# Designing a nanobody against a Providencia crAss001_48 related protein

The target, a crAss001_48 related protein from Providencia (possibly one domain of it): MKNRNQQLLNDSALLDLRIRYLVKFIQSRVYQKLPDSEKGLFESQLYSMKTLSSILKMRVDIVNSGK

The starting nanobody, numbered sequentially along its chain: QVQLVESGGGLVQAGGSLRLSCAVSGRTSGISYLGWFRQAPGKEREFVATINVVLDLTLYADSVKGRFTISRDTAKNMVFLQMNSLKIEDTALYYCAVIVNRPFFGGTRPEQYDYWGQGTQVTVSS

Predicted starting complex, target first:
Amino acid sequence: MKNRNQQLLNDSALLDLRIRYLVKFIQSRVYQKLPDSEKGLFESQLYSMKTLSSILKMRVDIVNSGK
Amino acid sequence: QVQLVESGGGLVQAGGSLRLSCAVSGRTSGISYLGWFRQAPGKEREFVATINVVLDLTLYADSVKGRFTISRDTAKNMVFLQMNSLKIEDTALYYCAVIVNRPFFGGTRPEQYDYWGQGTQVTVSS
């Protein structure tokens, strides 16, 4: 119980950090020089990560309220 | 099926500021990107800034980063470009443009944009 709840909290926080790094990369000079197809894939990846983060945050809220 | 009308252009001294507006009308429900481009005489149309509305993410050309800010008012179907610290090289005809029904395309190339305004002239003098 405690280890699983801690794993959820860690996973949610790590994903949010990775989202922030991906946003910084998408806004970088290096990114601007990429082919359009690669830019599209990075934007799709960001969309998927934001969706997952929303779900993990909802699960965290359930754990926090179920105490 | 989307109409775009730019305004707010004019003559300004170097170091000054201008705010451009773009009124968007018609079938706006499928808009994926809202962007600004510019074209100086004898040059190709170049990217300035864009908003990916699906990701709520803004991108800027290197030459304007830190000086220009793109924003939108969704309720009024308006897009804005706040231009600060203007330079002579910012002199150009400024266009707003949109991509419809194609998110995740980068949004930084003019060829990707479906509908264009007529443009508003910005002239920066010394």
């Amino acid at each position: 119980m405690k280890n699983r709840n801690q794993q959820l909290l860690n996973d949610s926080a790590l994903l949010d950090l990775r989202i922030r790094y991906l946003v910084k990369f998408i806004q970088s000079r290096v990114y601007q020089k990429l082919p359009d197809s690669e830019k599209g894939l990075f934007e799709s990846q960001l969309y998927s990560m934001k969706t997952l983060s929303s779900i993990l945050k909802m699960r965290v809220d359930i754990v926090n309220s179920g105490k | 099926q989307v109409q775009l009308v730019e305004s707010g252009g004019g003559l300004v001294q170097a170091g000054g500021s201008l705010r451009l507006s773009c009124a968007v009308s018609g079938r706006t429900s499928g808009i994926s990107y809202l962007g600004w481009f510019r074209q100086a005489p004898g040059k190709e149309r170049e990217f300035v800034a864009t908003i990916n509305v699906v990701l709520d993410l803004t991108l800027y050309a290197d030459s304007v980063k830190g000086r220009f800010t793109i924003s939108r008012d969704t309720a009024k179907n308006m897009v804005f470009l706040q231009m600060n610290s203007l330079k002579i090289e910012d002199t150009a005809l400024y266009y707003c443009a949109v991509i419809v029904n194609r998110p995740f395309f980068g949004g930084t190339r003019p060829e990707q944009y479906d509908y264009w305004g007529q443009g508003t002239q910005v002239t920066v003098s010394s």

All structures and binding effects described here were predicted by computation, and none was measured.

## The loops facing the target's E43

Round 1 made the mutation G106->R in the binder's CDR3, and it was predicted to be damaging. The backbone of G106 had formed a hydrogen bond with the target's E43, whereas the arginine variant could not be placed reliably on the target. Glycine needs little room and allows unusual backbone angles, so the loop may have depended on one of those properties.

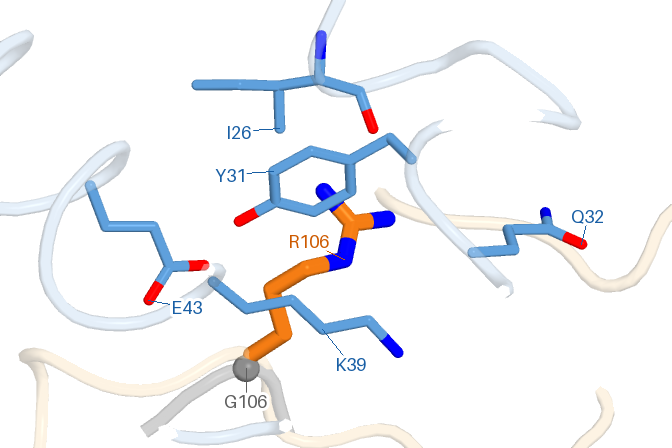
G106->R laid onto the earlier pose near the target's K39 and E43, with the old residue in gray, the new one in orange and target residues in blue. Only one of the repeated predictions is pictured each time, with dashes for its possible hydrogen bonds; the discussion ignores those that don't recur across predictions.

In round 2, Y33->R in CDR1 was predicted to be tolerated, ranking about level with the start. The tyrosine's hydrogen bond to the target's E43 became a salt bridge. Meanwhile, the binder's F104 lost contact with the target's G40, and G106 lost its backbone bond to E43, which may have offset the new charge pairing. The start remained the running best.

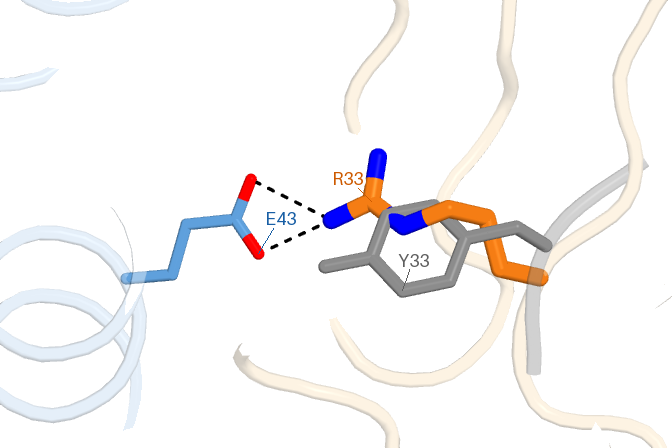
Y33->R beside the target's E43.

## CDR2 and the patch around I26 and Q27

Round 3 combined L57->T in CDR2 with T108->R in CDR3, and the pair ranked lower. L57 had rested against the target's I26 and Q27, while T108 had hydrogen-bonded to its K39. The variant's position on the target was uncertain. Threonine offers less nonpolar surface than leucine, and arginine could repel a nearby lysine, so either mutation might have been responsible.

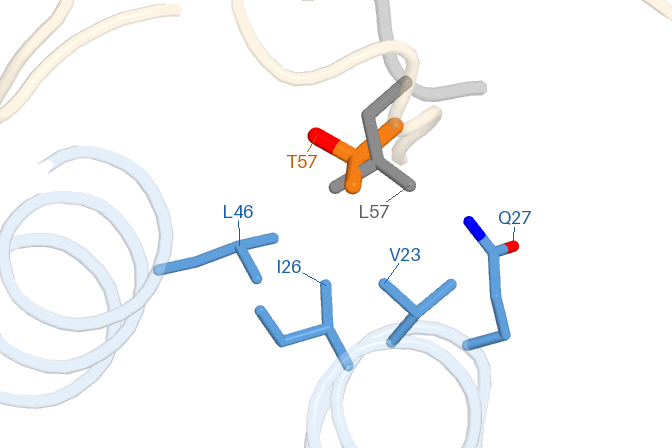
L57->T near the target's V23, I26, Q27 and L46.

L59->H, the CDR2 mutation of round 4, was expected to give a weaker binder. L59 had also lain against the target's I26 and Q27, and with histidine no dependable binding arrangement emerged. A flat, polar ring was probably a poor substitute for leucine next to an isoleucine.

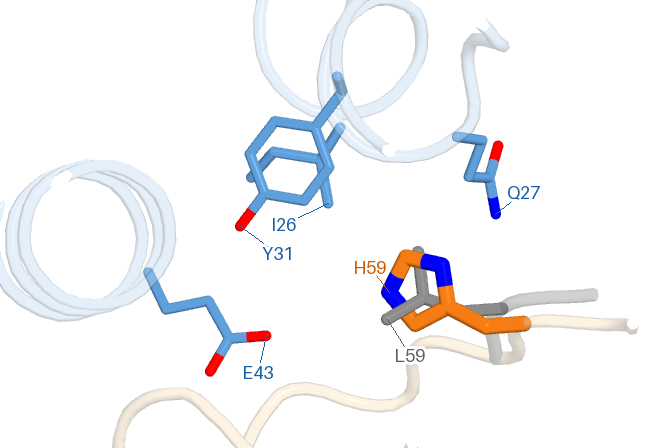
L59->H among the target's I26, Q27, Y31 and E43.

## CDR3 along the helical stretch from D36 to Y47

Round 5 paired F105->G with R109->S, both in CDR3, and was predicted to be highly advantageous. Position 105 kept its backbone hydrogen bond to the target's E43, an interaction that needs no aromatic ring. R109 had leaned against the target's D36 and formed a salt bridge with it, whereas serine made a hydrogen bond there. The binder's Y33 also gained close contact with E43.

Shedding bulky side chains may have let the loop settle more comfortably, although the gain could not be assigned to either mutation alone. This design became the running best.

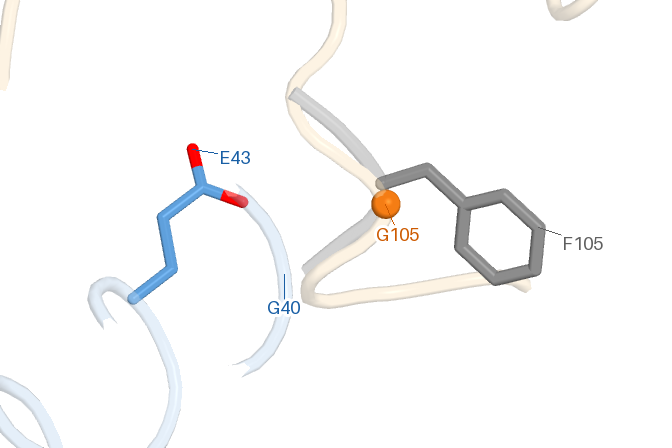
F105->G next to the target's G40 and E43.

Round 6 brought together Y33->G in CDR1 and F104->H in CDR3, and ranked far lower than the running best. Y33 had both touched and hydrogen-bonded to the target's E43, and F104 had covered its E43, S44 and Y47. The variant lacked a well-defined placement. Removing one ring and making the other smaller and more polar plausibly took away much of the packing on this helix.

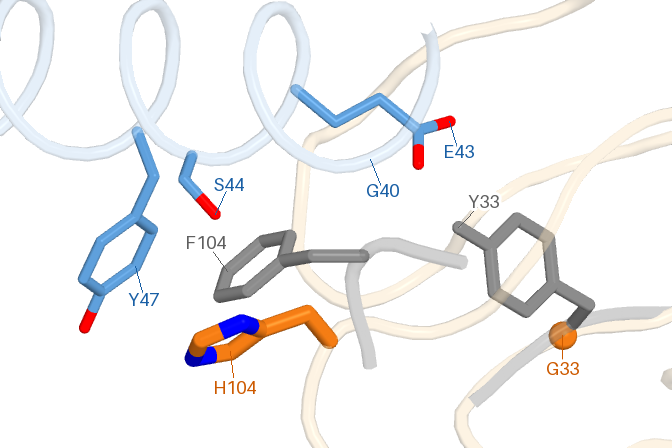
F104->H and Y33->G laid onto the earlier pose, with the target's G40, E43, S44 and Y47.

With G105->I and Q112->N in CDR3, the design of round 7 was expected to be a stronger binder. Isoleucine only grazed the target's D36, G40 and E43, and the backbone bond that G105 had made to E43 was gone. The shorter amide of N112 preserved glutamine's hydrogen bond to D36. These contacts did not explain the gain, though a branched residue and a shorter side chain might have reduced flexibility. Both mutations joined the running best.

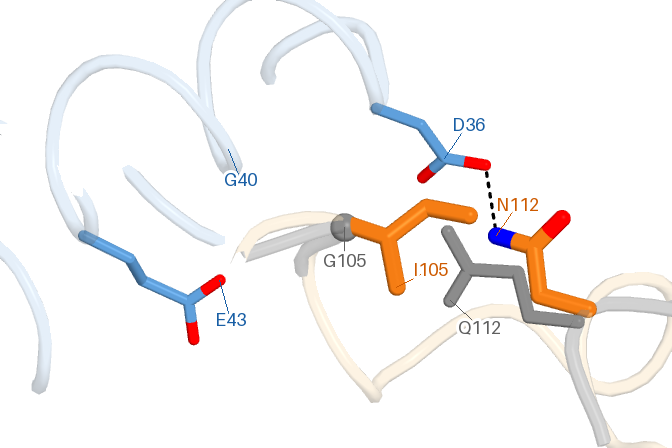
G105->I and Q112->N with the target's D36, G40 and E43.

The CDR3 mutations of round 8, G106->F and T108->S, were predicted to be severely damaging. G106 had bonded through its backbone to the target's E43, and T108 to its K39, but the variant could not be positioned with any certainty. Serine retains a hydroxyl, making phenylalanine the more drastic change. Together with round 1, this suggested little room for bulk at 106, although a contribution from serine could not be excluded.

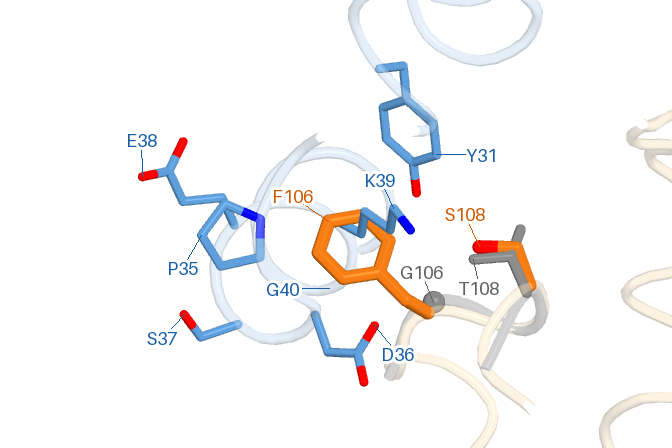
G106->F and T108->S laid onto the earlier pose, near the target's Y31 and residues P35 to G40.

In round 9, Y33->V in CDR1 and G107->S in CDR3 ranked lower. Valine made no lasting contact with the target, giving up tyrosine's packing and hydrogen bond at E43. Serine at 107 brushed E43, as glycine had. Elsewhere in the binder, N52 lost its hydrogen bond to E43, and L59 traded the target's Y31 for Q27. Since arginine had been tolerated at 33, the position may need a side chain long and polar enough to engage the glutamate, though this pair did not isolate that effect.

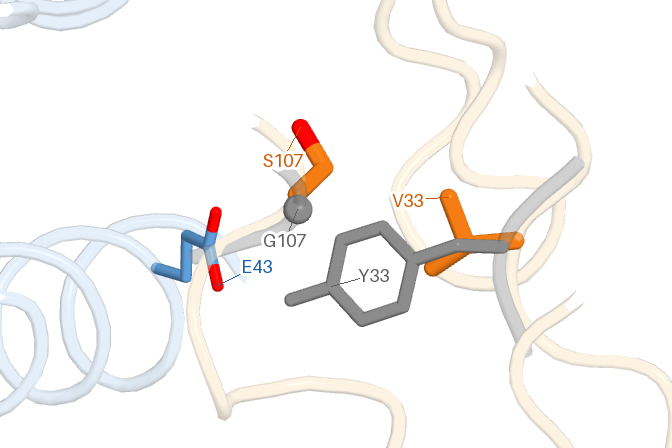
Y33->V and G107->S around the target's E43.

Round 10 tested P103->I and I105->S in CDR3, and a much weaker binder was expected. Position 103 stayed in marginal contact with the target's E43, while serine replaced the light contacts of I105 with a backbone bond to that glutamate. The binder's F104 gained contact with the target's G40, but N52 again lost its bond and L59 again shifted from Y31 to Q27. Restoring the backbone bond at 105 was evidently not enough, and losing proline's rigidity may have unsettled the loop.

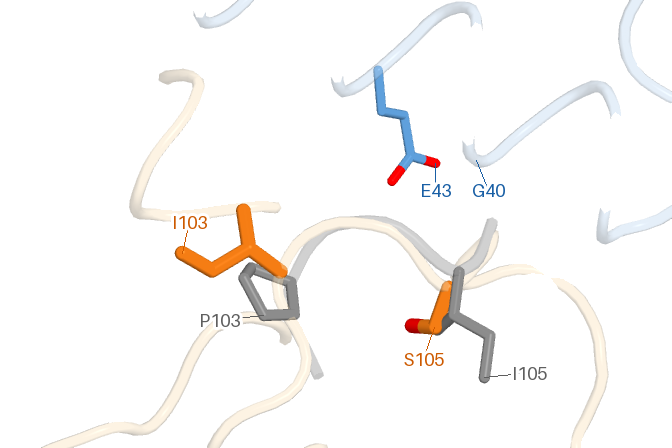
I105->S and P103->I near the target's G40 and E43.

## CDR2 and CDR3 across the binding face

Round 11 introduced L57->V in CDR2 and G107->A in CDR3, and the design ranked much lower. Leucine had sat firmly against the target's I26 and Q27, whereas valine only skimmed these and L46. Alanine lost the slight contact that G107 had with E43. The binder's L59 gave up I26 and Y31 for Q27, and S109 lost its hydrogen bond to the target's D36. As in round 3, a shorter residue at 57 may have underfilled the patch, but a methyl group at 107 could also have strained CDR3.

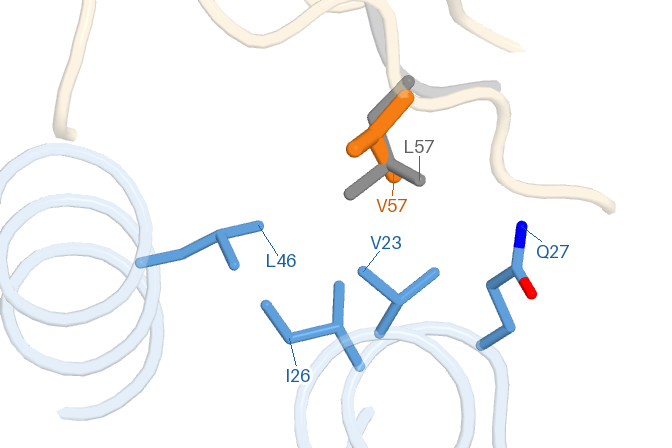
L57->V near the target's V23, I26, Q27 and L46.

P103->V, made alone in CDR3 in round 12, was predicted to be damaging. Proline had only just reached the target's E43, and valine made no consistent contact. The binder's F104 gained the target's G40, while L57 lost I26. With so little direct contact at stake, proline's role was more likely to shape the loop, which also fitted round 10.

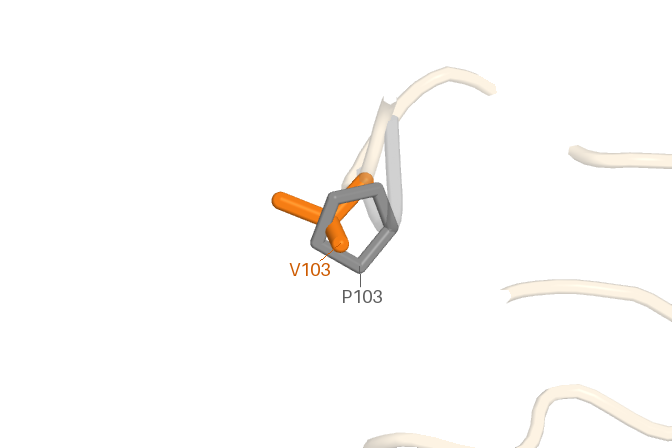
P103->V, with no target residue close enough to be drawn.

For round 13, L55->N in CDR2 and N112->Y in CDR3 gave a design expected to be a far weaker binder. L55 had nestled against the target's E43, L46 and Y47, with a backbone hydrogen bond to K50, and N112 had bonded to its D36. No trustworthy arrangement was found for the variant. A polar amide in a largely hydrophobic spot, a large ring replacing a compact hydrogen-bond donor, or both could account for this.

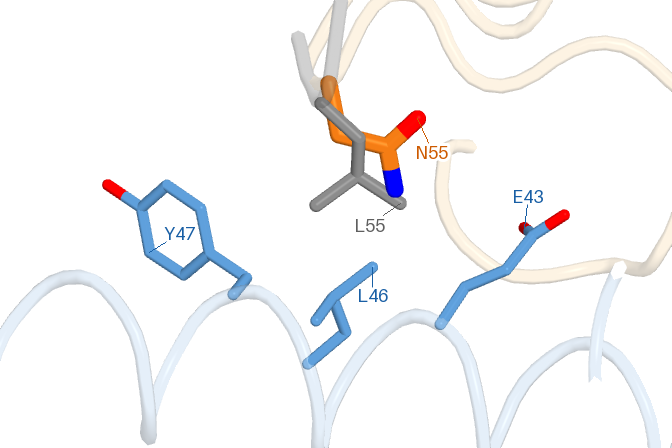
L55->N against the target's E43, L46 and Y47.

Round 14 combined Y33->H in CDR1 with F104->L in CDR3, and was predicted to be very damaging. Y33 had engaged the target's E43, and F104 its E43, S44 and Y47, but the variant's placement was unresolved. Histidine has less reach than tyrosine, and leucine lacks phenylalanine's broad, flat face. As in round 6, both positions changed together, so their separate importance remained unknown.

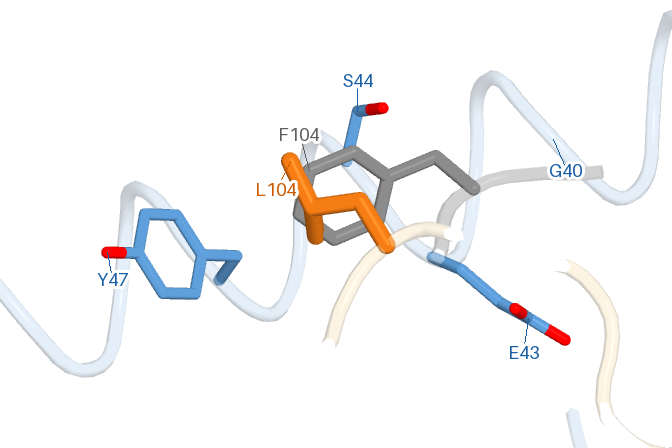
F104->L beside the target's G40, E43, S44 and Y47.

N52->I in CDR2, the mutation of round 15, ranked higher and entered the running best. Asparagine had hydrogen-bonded to the target's E43, and isoleucine pressed against that residue instead. The binder's G106 also lost its backbone bond to E43. Glutamate has nonpolar carbons beneath its charged tip, and covering them may have been worth more than the lost bonds, especially with the binder's Y33 still supplying a polar partner.

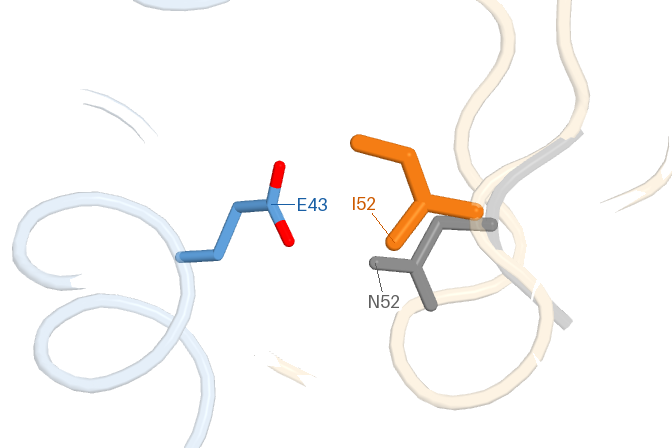
N52->I against the target's E43.

Round 16 made N101->R in CDR3, which was predicted to be tolerated, with essentially no change in rank. Neither residue made persistent contact with the target, so the added charge apparently found no partner there. The running best kept N101.

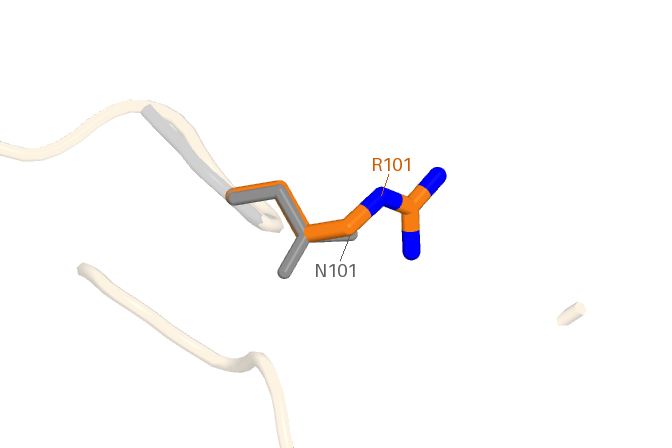
N101->R, with no target residue near enough to be shown.

## The whole interface

The overall best design came from round 15 and carried N52->I, F105->I (by way of glycine), R109->S and Q112->N. It ranked far higher than the start, and its interface was predicted with moderate confidence.

Its sequence: QVQLVESGGGLVQAGGSLRLSCAVSGRTSGISYLGWFRQAPGKEREFVATIIVVLDLTLYADSVKGRFTISRDTAKNMVFLQMNSLKIEDTALYYCAVIVNRPFIGGTSPENYDYWGQGTQVTVSS

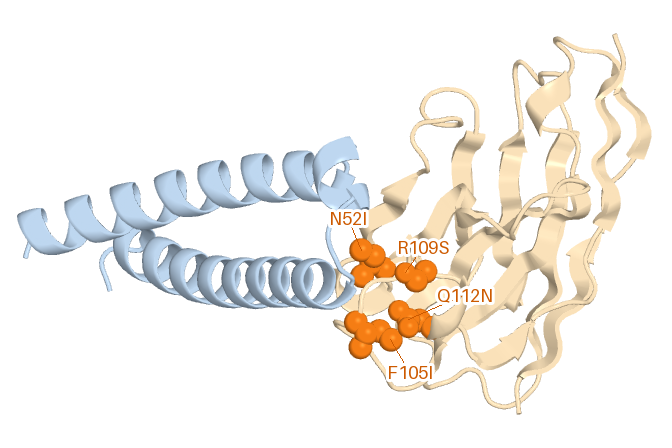
The final complex, with the target in pale blue, the binder in pale orange and the side chains that differ from the start as orange spheres.

The predictions favored surrounding the target's E43 with both nonpolar contact, from the binder's I52, L55 and F104, and a long polar partner at 33, such as tyrosine. The target's L46 and Y47 suited hydrophobic side chains, with L55 reaching both and V54 and F104 meeting Y47. Its I26 and Y31 were best served by keeping the leucines at 57 and 59.

Compact polar residues were favored toward the target's D36 and K39, namely S109, N112 and T108, although they were only ever varied in pairs of mutations. The binder's T58, Y60, D62 and K65 made polar links to the target's Q27, Q32 and R29, and F47 rested against Q32, but these positions went untested.

The predictions argued against replacing the binder's P103, adding bulk at G106 or putting histidine at 59. Less certainly, they disfavored enlarging G107, shrinking Y33 or F104, and making the leucines at 55 and 57 shorter or more polar. Overall, they favored close packing and, by inference, a well-shaped CDR3 over additional salt bridges.